# Changing a nanobody against 8-oxo-dGTP diphosphatase

The target is 8-oxo-dGTP diphosphatase from Thermoactinomycetaceae.

Target sequence: MKKPYKIAAKAIIFEGDRVLVLRKSKAERSAKDTHGWDFPGGGLEPSEPLMDALYREVKEETGLQIKVVGPAYIYDDIQDEKHLIIIKFACQNPVGEVKLSAEHDNFYWTELGELDQAPYPEWMKEEIRRAHRIYMQ

Starting nanobody, numbered sequentially: QVQLVESGGGLVQAGGSLRLSCAASGFTFSERNMYWYRQAPGKEREWVAAIFSSRDDTEYADSVKGRFTISRDNAKNTVYLQMNSLKPEDTAVYYCYVFAGGKYWGQGTQVTVSA

The predicted pose of the binder on its target:
Amino acid sequence: MKKPYKIAAKAIIFEGDRVLVLRKSKAERSAKDTHGWDFPGGGLEPSEPLMDALYREVKEETGLQIKVVGPAYIYDDIQDEKHLIIIKFACQNPVGEVKLSAEHDNFYWTELGELDQAPYPEWMKEEIRRAHRIYMQ
Amino acid sequence: QVQLVESGGGLVQAGGSLRLSCAASGFTFSERNMYWYRQAPGKEREWVAAIFSSRDDTEYADSVKGRFTISRDNAKNTVYLQMNSLKPEDTAVYYCYVFAGGKYWGQGTQVTVSA
Repeated sequence: MKKPYKIAAKAIIFEGDRVLVLRKSKAERSAKDTHGWDFPGGGLEPSEPLMDALYREVKEETGLQIKVVGPAYIYDDIQDEKHLIIIKFACQNPVGEVKLSAEHDNFYWTELGELDQAPYPEWMKEEIRRAHRIYMQ
Repeated sequence: QVQLVESGGGLVQAGGSLRLSCAASGFTFSERNMYWYRQAPGKEREWVAAIFSSRDDTEYADSVKGRFTISRDNAKNTVYLQMNSLKPEDTAVYYCYVFAGGKYWGQGTQVTVSA
């Protein structure tokens, strides 16, 4: 048996010296992720181009339009039903006011100078730092 | 100039409670996230709790979750840490912290929890 591959795209969105971080609603948190820190994004629909999926998911979840700078991080998550590949993009120039969908109950524009002391997990801080290097190129 | 002044520390028996305060000045308090850290003798300073400027959203280190509550009063420019069910392991100097164009720490207040 072969698990289907699924692809998700996530946006690490910068505006000046700030980065957007979301918090999943309690309904969206799992027992293994009680803190709910997240980036906007989600899965591709069938026959959907990767970048279209990213723009669509960011708009749906945050109301923002964004410009992609480039890919910053790729990893996979092999689950019982699927092999999920997640691609995270450095993004810039957000347009609009943040309007969250039901999947998230809060958002934070975090100053990069504050990042070391922020309560985000180390993997998220590392991904932000990696994306920031792409953003600055 | 940014100033953070902690108070409310002291000696308390295990199972007891204390309420720490951090009076802040020199920045727009309501727009900044506020943090509590602590440092036990011979250990690195560790994060304890955070309260975000928006919606009073809060986050806690696993070691204090359910026992400690961070809160803020924007009218008084003060952040609080209510510490309940205290354990000897909570013995430390407690520091208030803010990022406001730079990193600023208070002088700390000693909390000592006896068995």

Every structure and binding outcome here is a computed prediction, not a measurement.

Round 1. Q: In the binder's CDR2, Phe52 rests against target Trp37, Tyr108 and Pro119, while Asp57 forms a salt bridge with target Arg23 and a hydrogen bond with Tyr108. What does F52M+D57F do? A: It is predicted to be severely damaging, and no reliable complex emerges. Losing the aromatic ring, the polar contacts or both may be responsible.

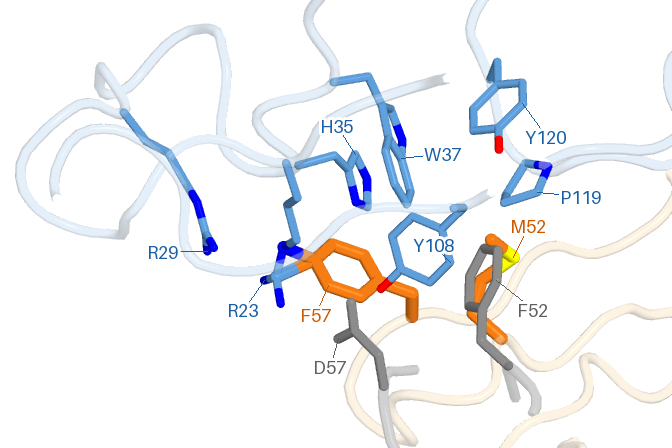
F52M+D57F is shown with old side chains gray, new ones orange, and target residues including Arg23, Trp37 and Tyr108 blue. The close-ups each come from a single predicted structure, whose polar contacts are dashed; a bond that most other predictions lack is treated as absent in the text.

Round 2. Q: Binder Glu31 in CDR1 has no lasting contact, Ser54 in CDR2 grazes target Asn106 and Tyr108, and Phe99 in CDR3 covers target Glu111, Gly113 and Glu114. How does E31V+S54F+F99Y fare? A: It ranks far lower than its parent, the starting design. Val31 stays unengaged, Phe54 skims target Asn106 and Phe107, and Tyr99 keeps the same partners, so the contacts leave the drop unexplained.

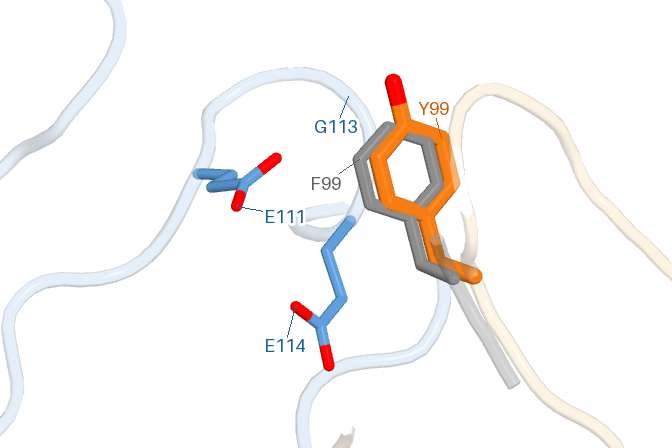
F99Y appears beside target Glu111, Gly113 and Glu114.

Round 3. Q: In CDR3, binder Tyr97 packs against and hydrogen-bonds to target Gln117, and Lys103 pairs with target Asp116. What if both change along with Phe52, in F52V+Y97L+K103D? A: This is predicted to weaken binding sharply, leaving no dependable pose. Shrinking the aromatic residues and placing an acid near target Asp116 could each contribute.

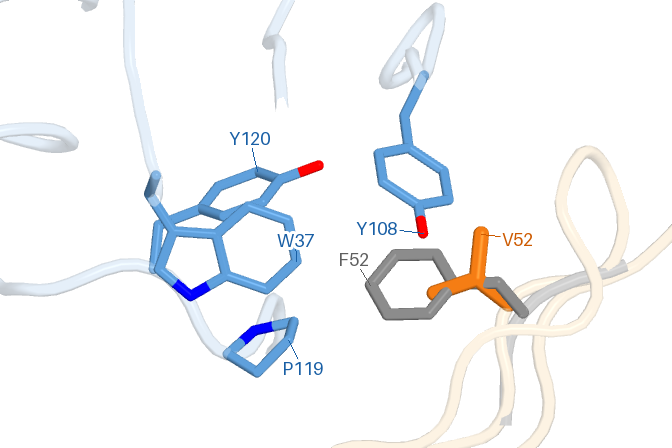
F52V is overlaid on the parent's pose near target Trp37, Tyr108 and Pro119.

Round 4. Q: Binder Phe52 packs against target Tyr108, which Ser54 only brushes. What follows from F52M+S54L? A: The variant ranks lower. Met52 keeps the ring's partners, and Leu54 hydrogen-bonds through its backbone to target Asn106 and Tyr108. Despite some gains elsewhere, binder Glu59 loses target His35 and Lys103 loses its salt bridge. Flexible methionine may suit this aromatic patch less well, though its effect is not isolated.

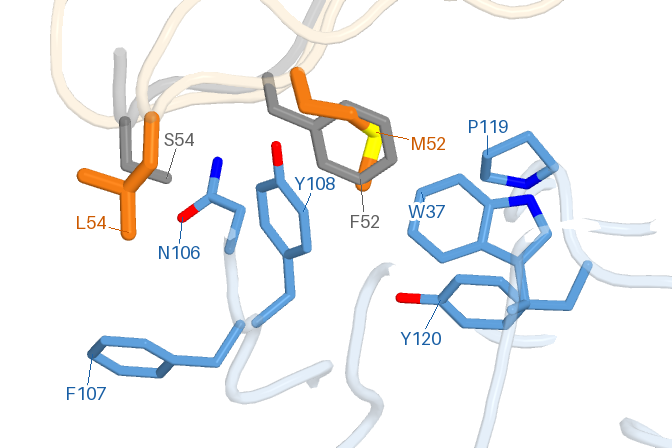
F52M+S54L is shown with target Trp37, Asn106, Tyr108 and Pro119.

Round 5. Q: In CDR2, binder Thr58 hydrogen-bonds through its backbone to target Arg23. Glu59 forms a salt bridge with that arginine, hydrogen-bonds to target His35, and lies against Trp37 and Pro119. What about T58S+E59L? A: The pair is predicted to impair binding greatly, and the binder cannot be placed reliably. Leucine may fit poorly, or threonine's branch may help hold the backbone in shape.

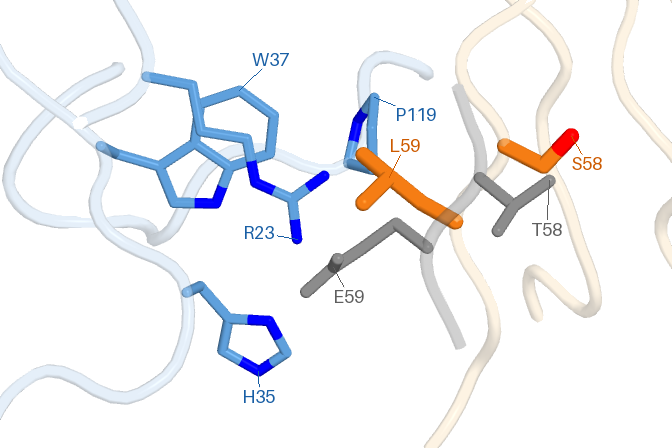
T58S+E59L appears with target Arg23, His35, Trp37 and Pro119.

Round 6. Q: Binder Ser54 makes only glancing contact with target Asn106 and Tyr108, while Phe99 lies over target Glu111, Gly113 and Glu114. Where does S54K+F99Y land? A: It is predicted to improve binding and becomes the parent. Lys54 hydrogen-bonds to the backbone of target Phe107 and packs against Tyr108, while Tyr99 keeps the old partners. Binder Phe52 gains target Tyr120, although Glu59 loses target His35. Lysine's reach and polar tip plausibly help, but neither change is tested alone.

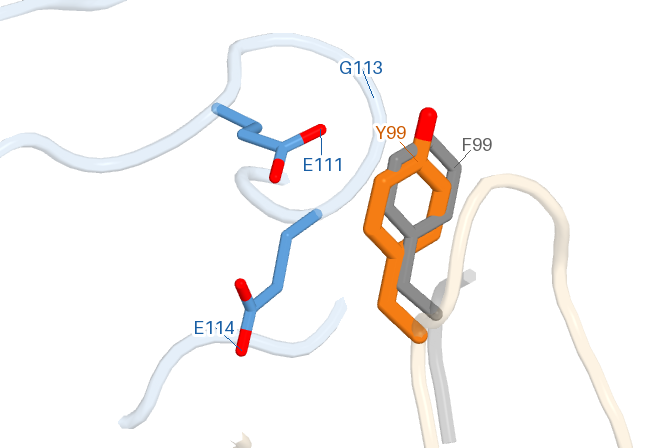
F99Y is drawn with target Glu111, Gly113 and Glu114.

Round 7. Q: In this parent's CDR2, Arg55 has no steady partner and Asp57 hydrogen-bonds to target Asn106 and Tyr108. Binder Glu59 pairs with target Arg23 and contacts Trp37 and Pro119. What does R55D+D57Q+E59V bring? A: It is predicted to be tolerated, and the parent stays. Asp55 hydrogen-bonds to target Asn106 and Tyr108, which Gln57 merely grazes, and Val59 keeps the packing against target Trp37 and Pro119. The new bonds may offset those lost.

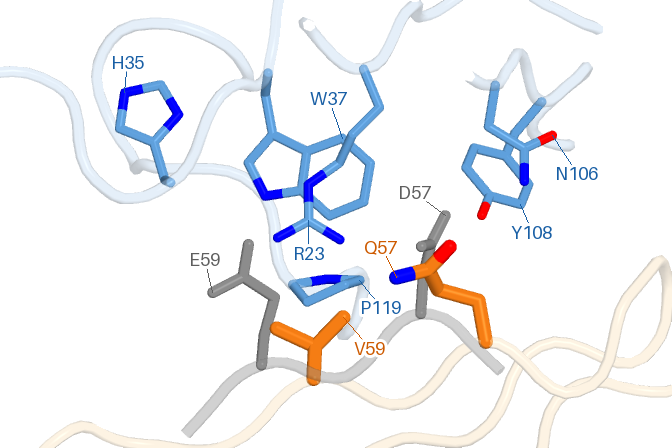
D57Q+E59V is shown near target Arg23, Trp37, Asn106 and Tyr108.

Round 8. Q: The same binder acids, Asp57 by target Tyr108 and Glu59 by target Arg23, change differently in D57R+E59Q. What happens? A: This ranks far lower, with no trustworthy pose. Adding a long, positive side chain near target Arg23 while removing both acids may create repulsion.

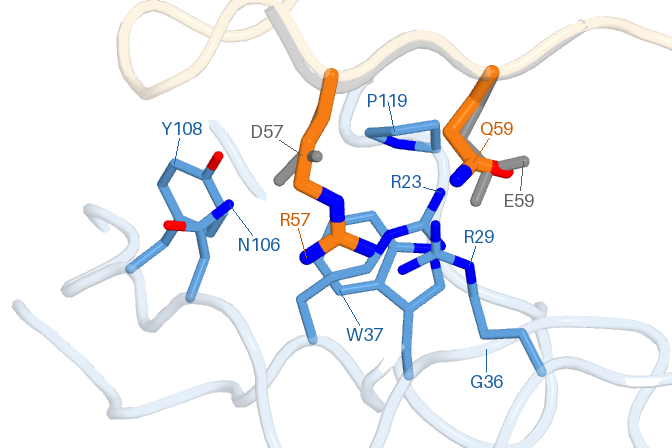
D57R+E59Q is overlaid on the parent's pose near target Arg23, Arg29 and Tyr108.

Round 9. Q: Binder Asp56 in CDR2 lacks a stable contact, whereas Glu59 holds its salt bridge to target Arg23. How does D56N+E59V compare? A: It ranks about level and is not kept. Asn56 remains free, Val59 packs against target Trp37 and Pro119, and binder Arg55 gains a hydrogen bond to the backbone of target Asp105. Packing at position 59 may matter more than the salt bridge.

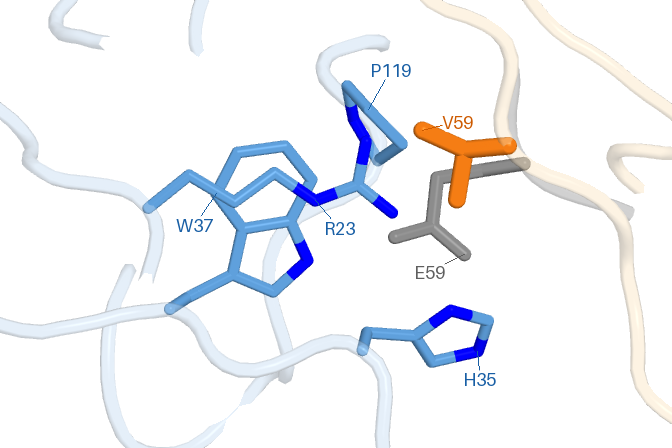
E59V appears beside target Arg23, His35, Trp37 and Pro119.

Round 10. Q: Binder Ser53 and Arg55 in CDR2 have no steady partners, and Lys103 now only brushes target Gly113, Asp116 and Gln117. What comes of S53A+R55D+K103N? A: The set is predicted to be advantageous and becomes the parent. Asp55 hydrogen-bonds to target Asn106 and Tyr108, Ala53 stays unengaged, and Asn103 makes faint contact. Binder framework Trp105 gains packing against target Gln117, while a few CDR2 contacts lapse. Aspartate seems suited to these hydrogen-bond donors, but the credit cannot be divided among the changes.

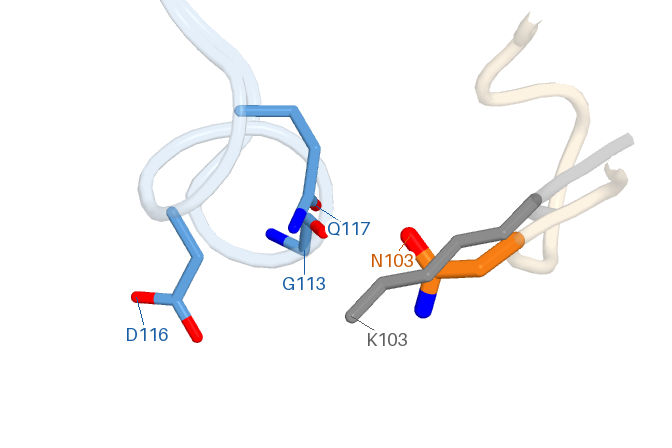
K103N is shown with target Gly113, Asp116 and Gln117.

Round 11. Q: Binder Arg32 in CDR1 forms a salt bridge with target Glu111, Asp56 is free, and Asp57 now just skims target Asn106 and Tyr108. What does R32N+D56N+D57Q do? A: Predicted binding is about unchanged, so the parent stands. Neither asparagine holds a contact, Gln57 stays marginal, and binder Asp55 adds packing against target Tyr108. The salt bridge appears dispensable here.

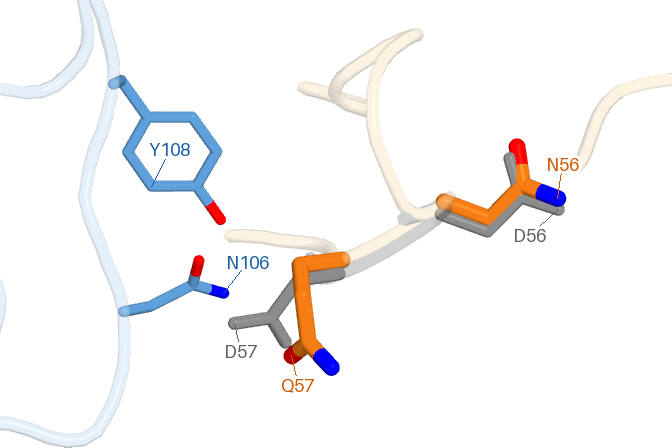
D56N+D57Q is drawn near target Asn106 and Tyr108.

Round 12. Q: Binder Lys54 engages target Asn106, Phe107 and Tyr108, Phe52 sits on the target's Trp37 patch, and Tyr99 covers the surface around target Gly113. How does F52V+K54H+Y99F fare? A: It is predicted to diminish binding steeply, and no convincing complex forms. As in round 3, valine may be too small to replace the ring, and histidine may lack lysine's reach.

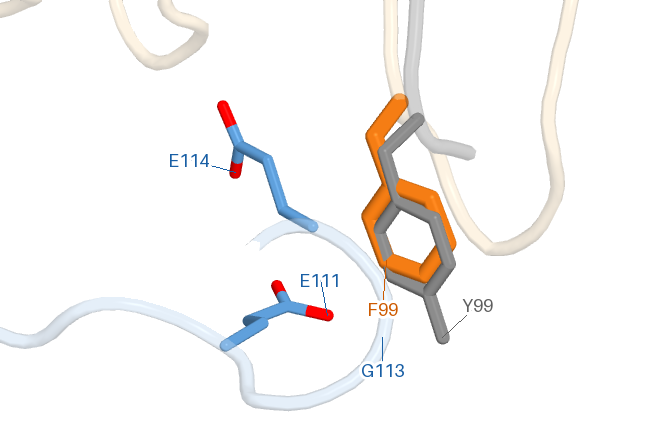
Y99F appears with target Glu111, Gly113 and Glu114.

Round 13. Q: Binder Asp55 hydrogen-bonds to target Asn106 and Tyr108, Asp57 grazes them, and Tyr99 rests around target Gly113. What about D55Y+D57L+Y99T? A: It ranks far below the parent, with its placement uncertain. Bulkier, less polar residues may disrupt the CDR2 hydrogen bonds, and threonine probably covers less surface than tyrosine.

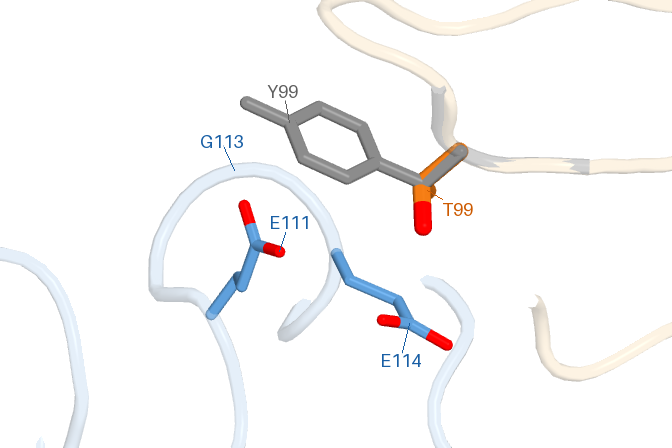
Y99T is overlaid on the parent's pose beside target Glu111, Gly113 and Glu114.

Round 14. Q: Binder Ala50 in CDR2 lightly touches target Pro119, Tyr97 hydrogen-bonds to target Gln117, and Tyr99 packs around target Gly113. What follows from A50S+Y97F+Y99L? A: The combination is predicted to be highly damaging and yields no reliable pose. Removing the Tyr97 hydroxyl or the flat ring at position 99 could explain this.

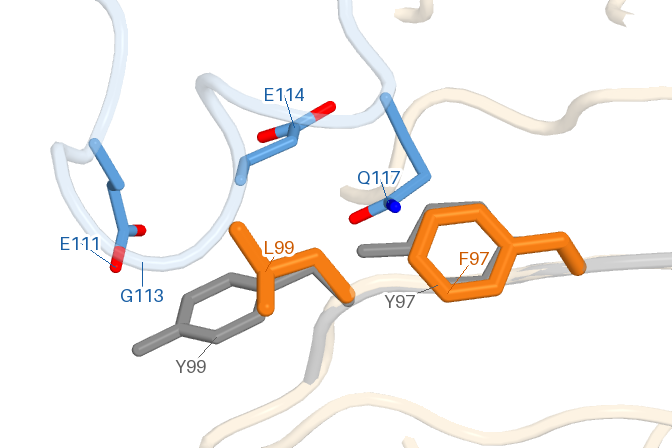
Y97F+Y99L is overlaid on the parent's pose near target Glu111, Gly113, Glu114 and Gln117.

Round 15. Q: Binder Tyr35 in CDR1 hydrogen-bonds to target Glu114 and packs against it, Gln117 and Ala118. Binder Lys54 holds the backbone of target Phe107, and Glu59 pairs with target Arg23. Where does Y35M+K54F+E59W land? A: It is predicted to weaken binding drastically, with no credible complex. Lost polar contacts and crowding by the new rings are plausible causes.

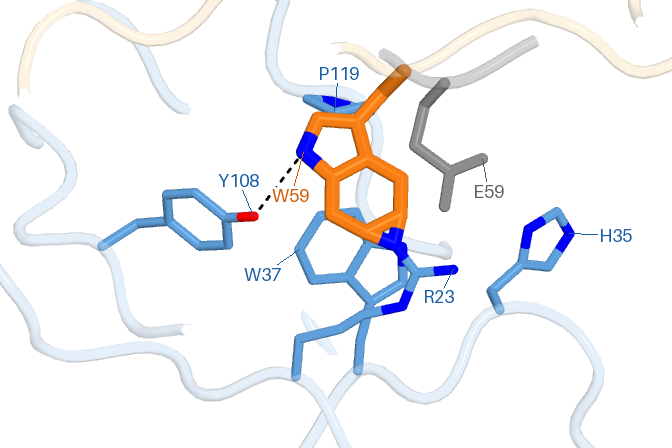
E59W is shown among target Arg23, His35, Trp37 and Pro119.

The best design comes from round 10. It carries S53A+S54K+R55D+F99Y+K103N, ranks far higher than the start, and has a confidently predicted interface.

Final sequence: QVQLVESGGGLVQAGGSLRLSCAASGFTFSERNMYWYRQAPGKEREWVAAIFAKDDDTEYADSVKGRFTISRDNAKNTVYLQMNSLKPEDTAVYYCYVYAGGNYWGQGTQVTVSA

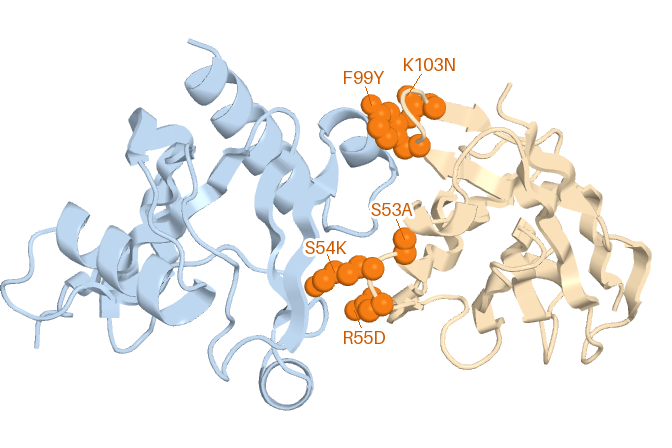
The final complex shows the target in pale blue and the binder in pale orange, with side chains that differ from the start as orange spheres.

What does this target want from a binder? In CDR2, the predictions favor an aromatic Phe52 against target Trp37, Tyr108 and Pro119, with a long, polar Lys54 and a short, acidic Asp55 hydrogen-bonding along the target strand from Asn106 to Tyr108. Binder position 59 accepts glutamate or valine, both of which pack against target Trp37 and Pro119. The target stretch from Glu111 to Pro119 is met largely by binder aromatics: Tyr35, Tyr97 and Tyr99, with framework Tyr37, Trp47 and Trp105. The salt bridges from binder Arg32 and Glu59 appear optional.

The predictions disfavor binders that lose the ring at 35, 52 or 99, lose tyrosine at 97, put a ring at 54, or put a hydrophobic or positive side chain at 57. Each of these cautions is an inference from changes made in combination.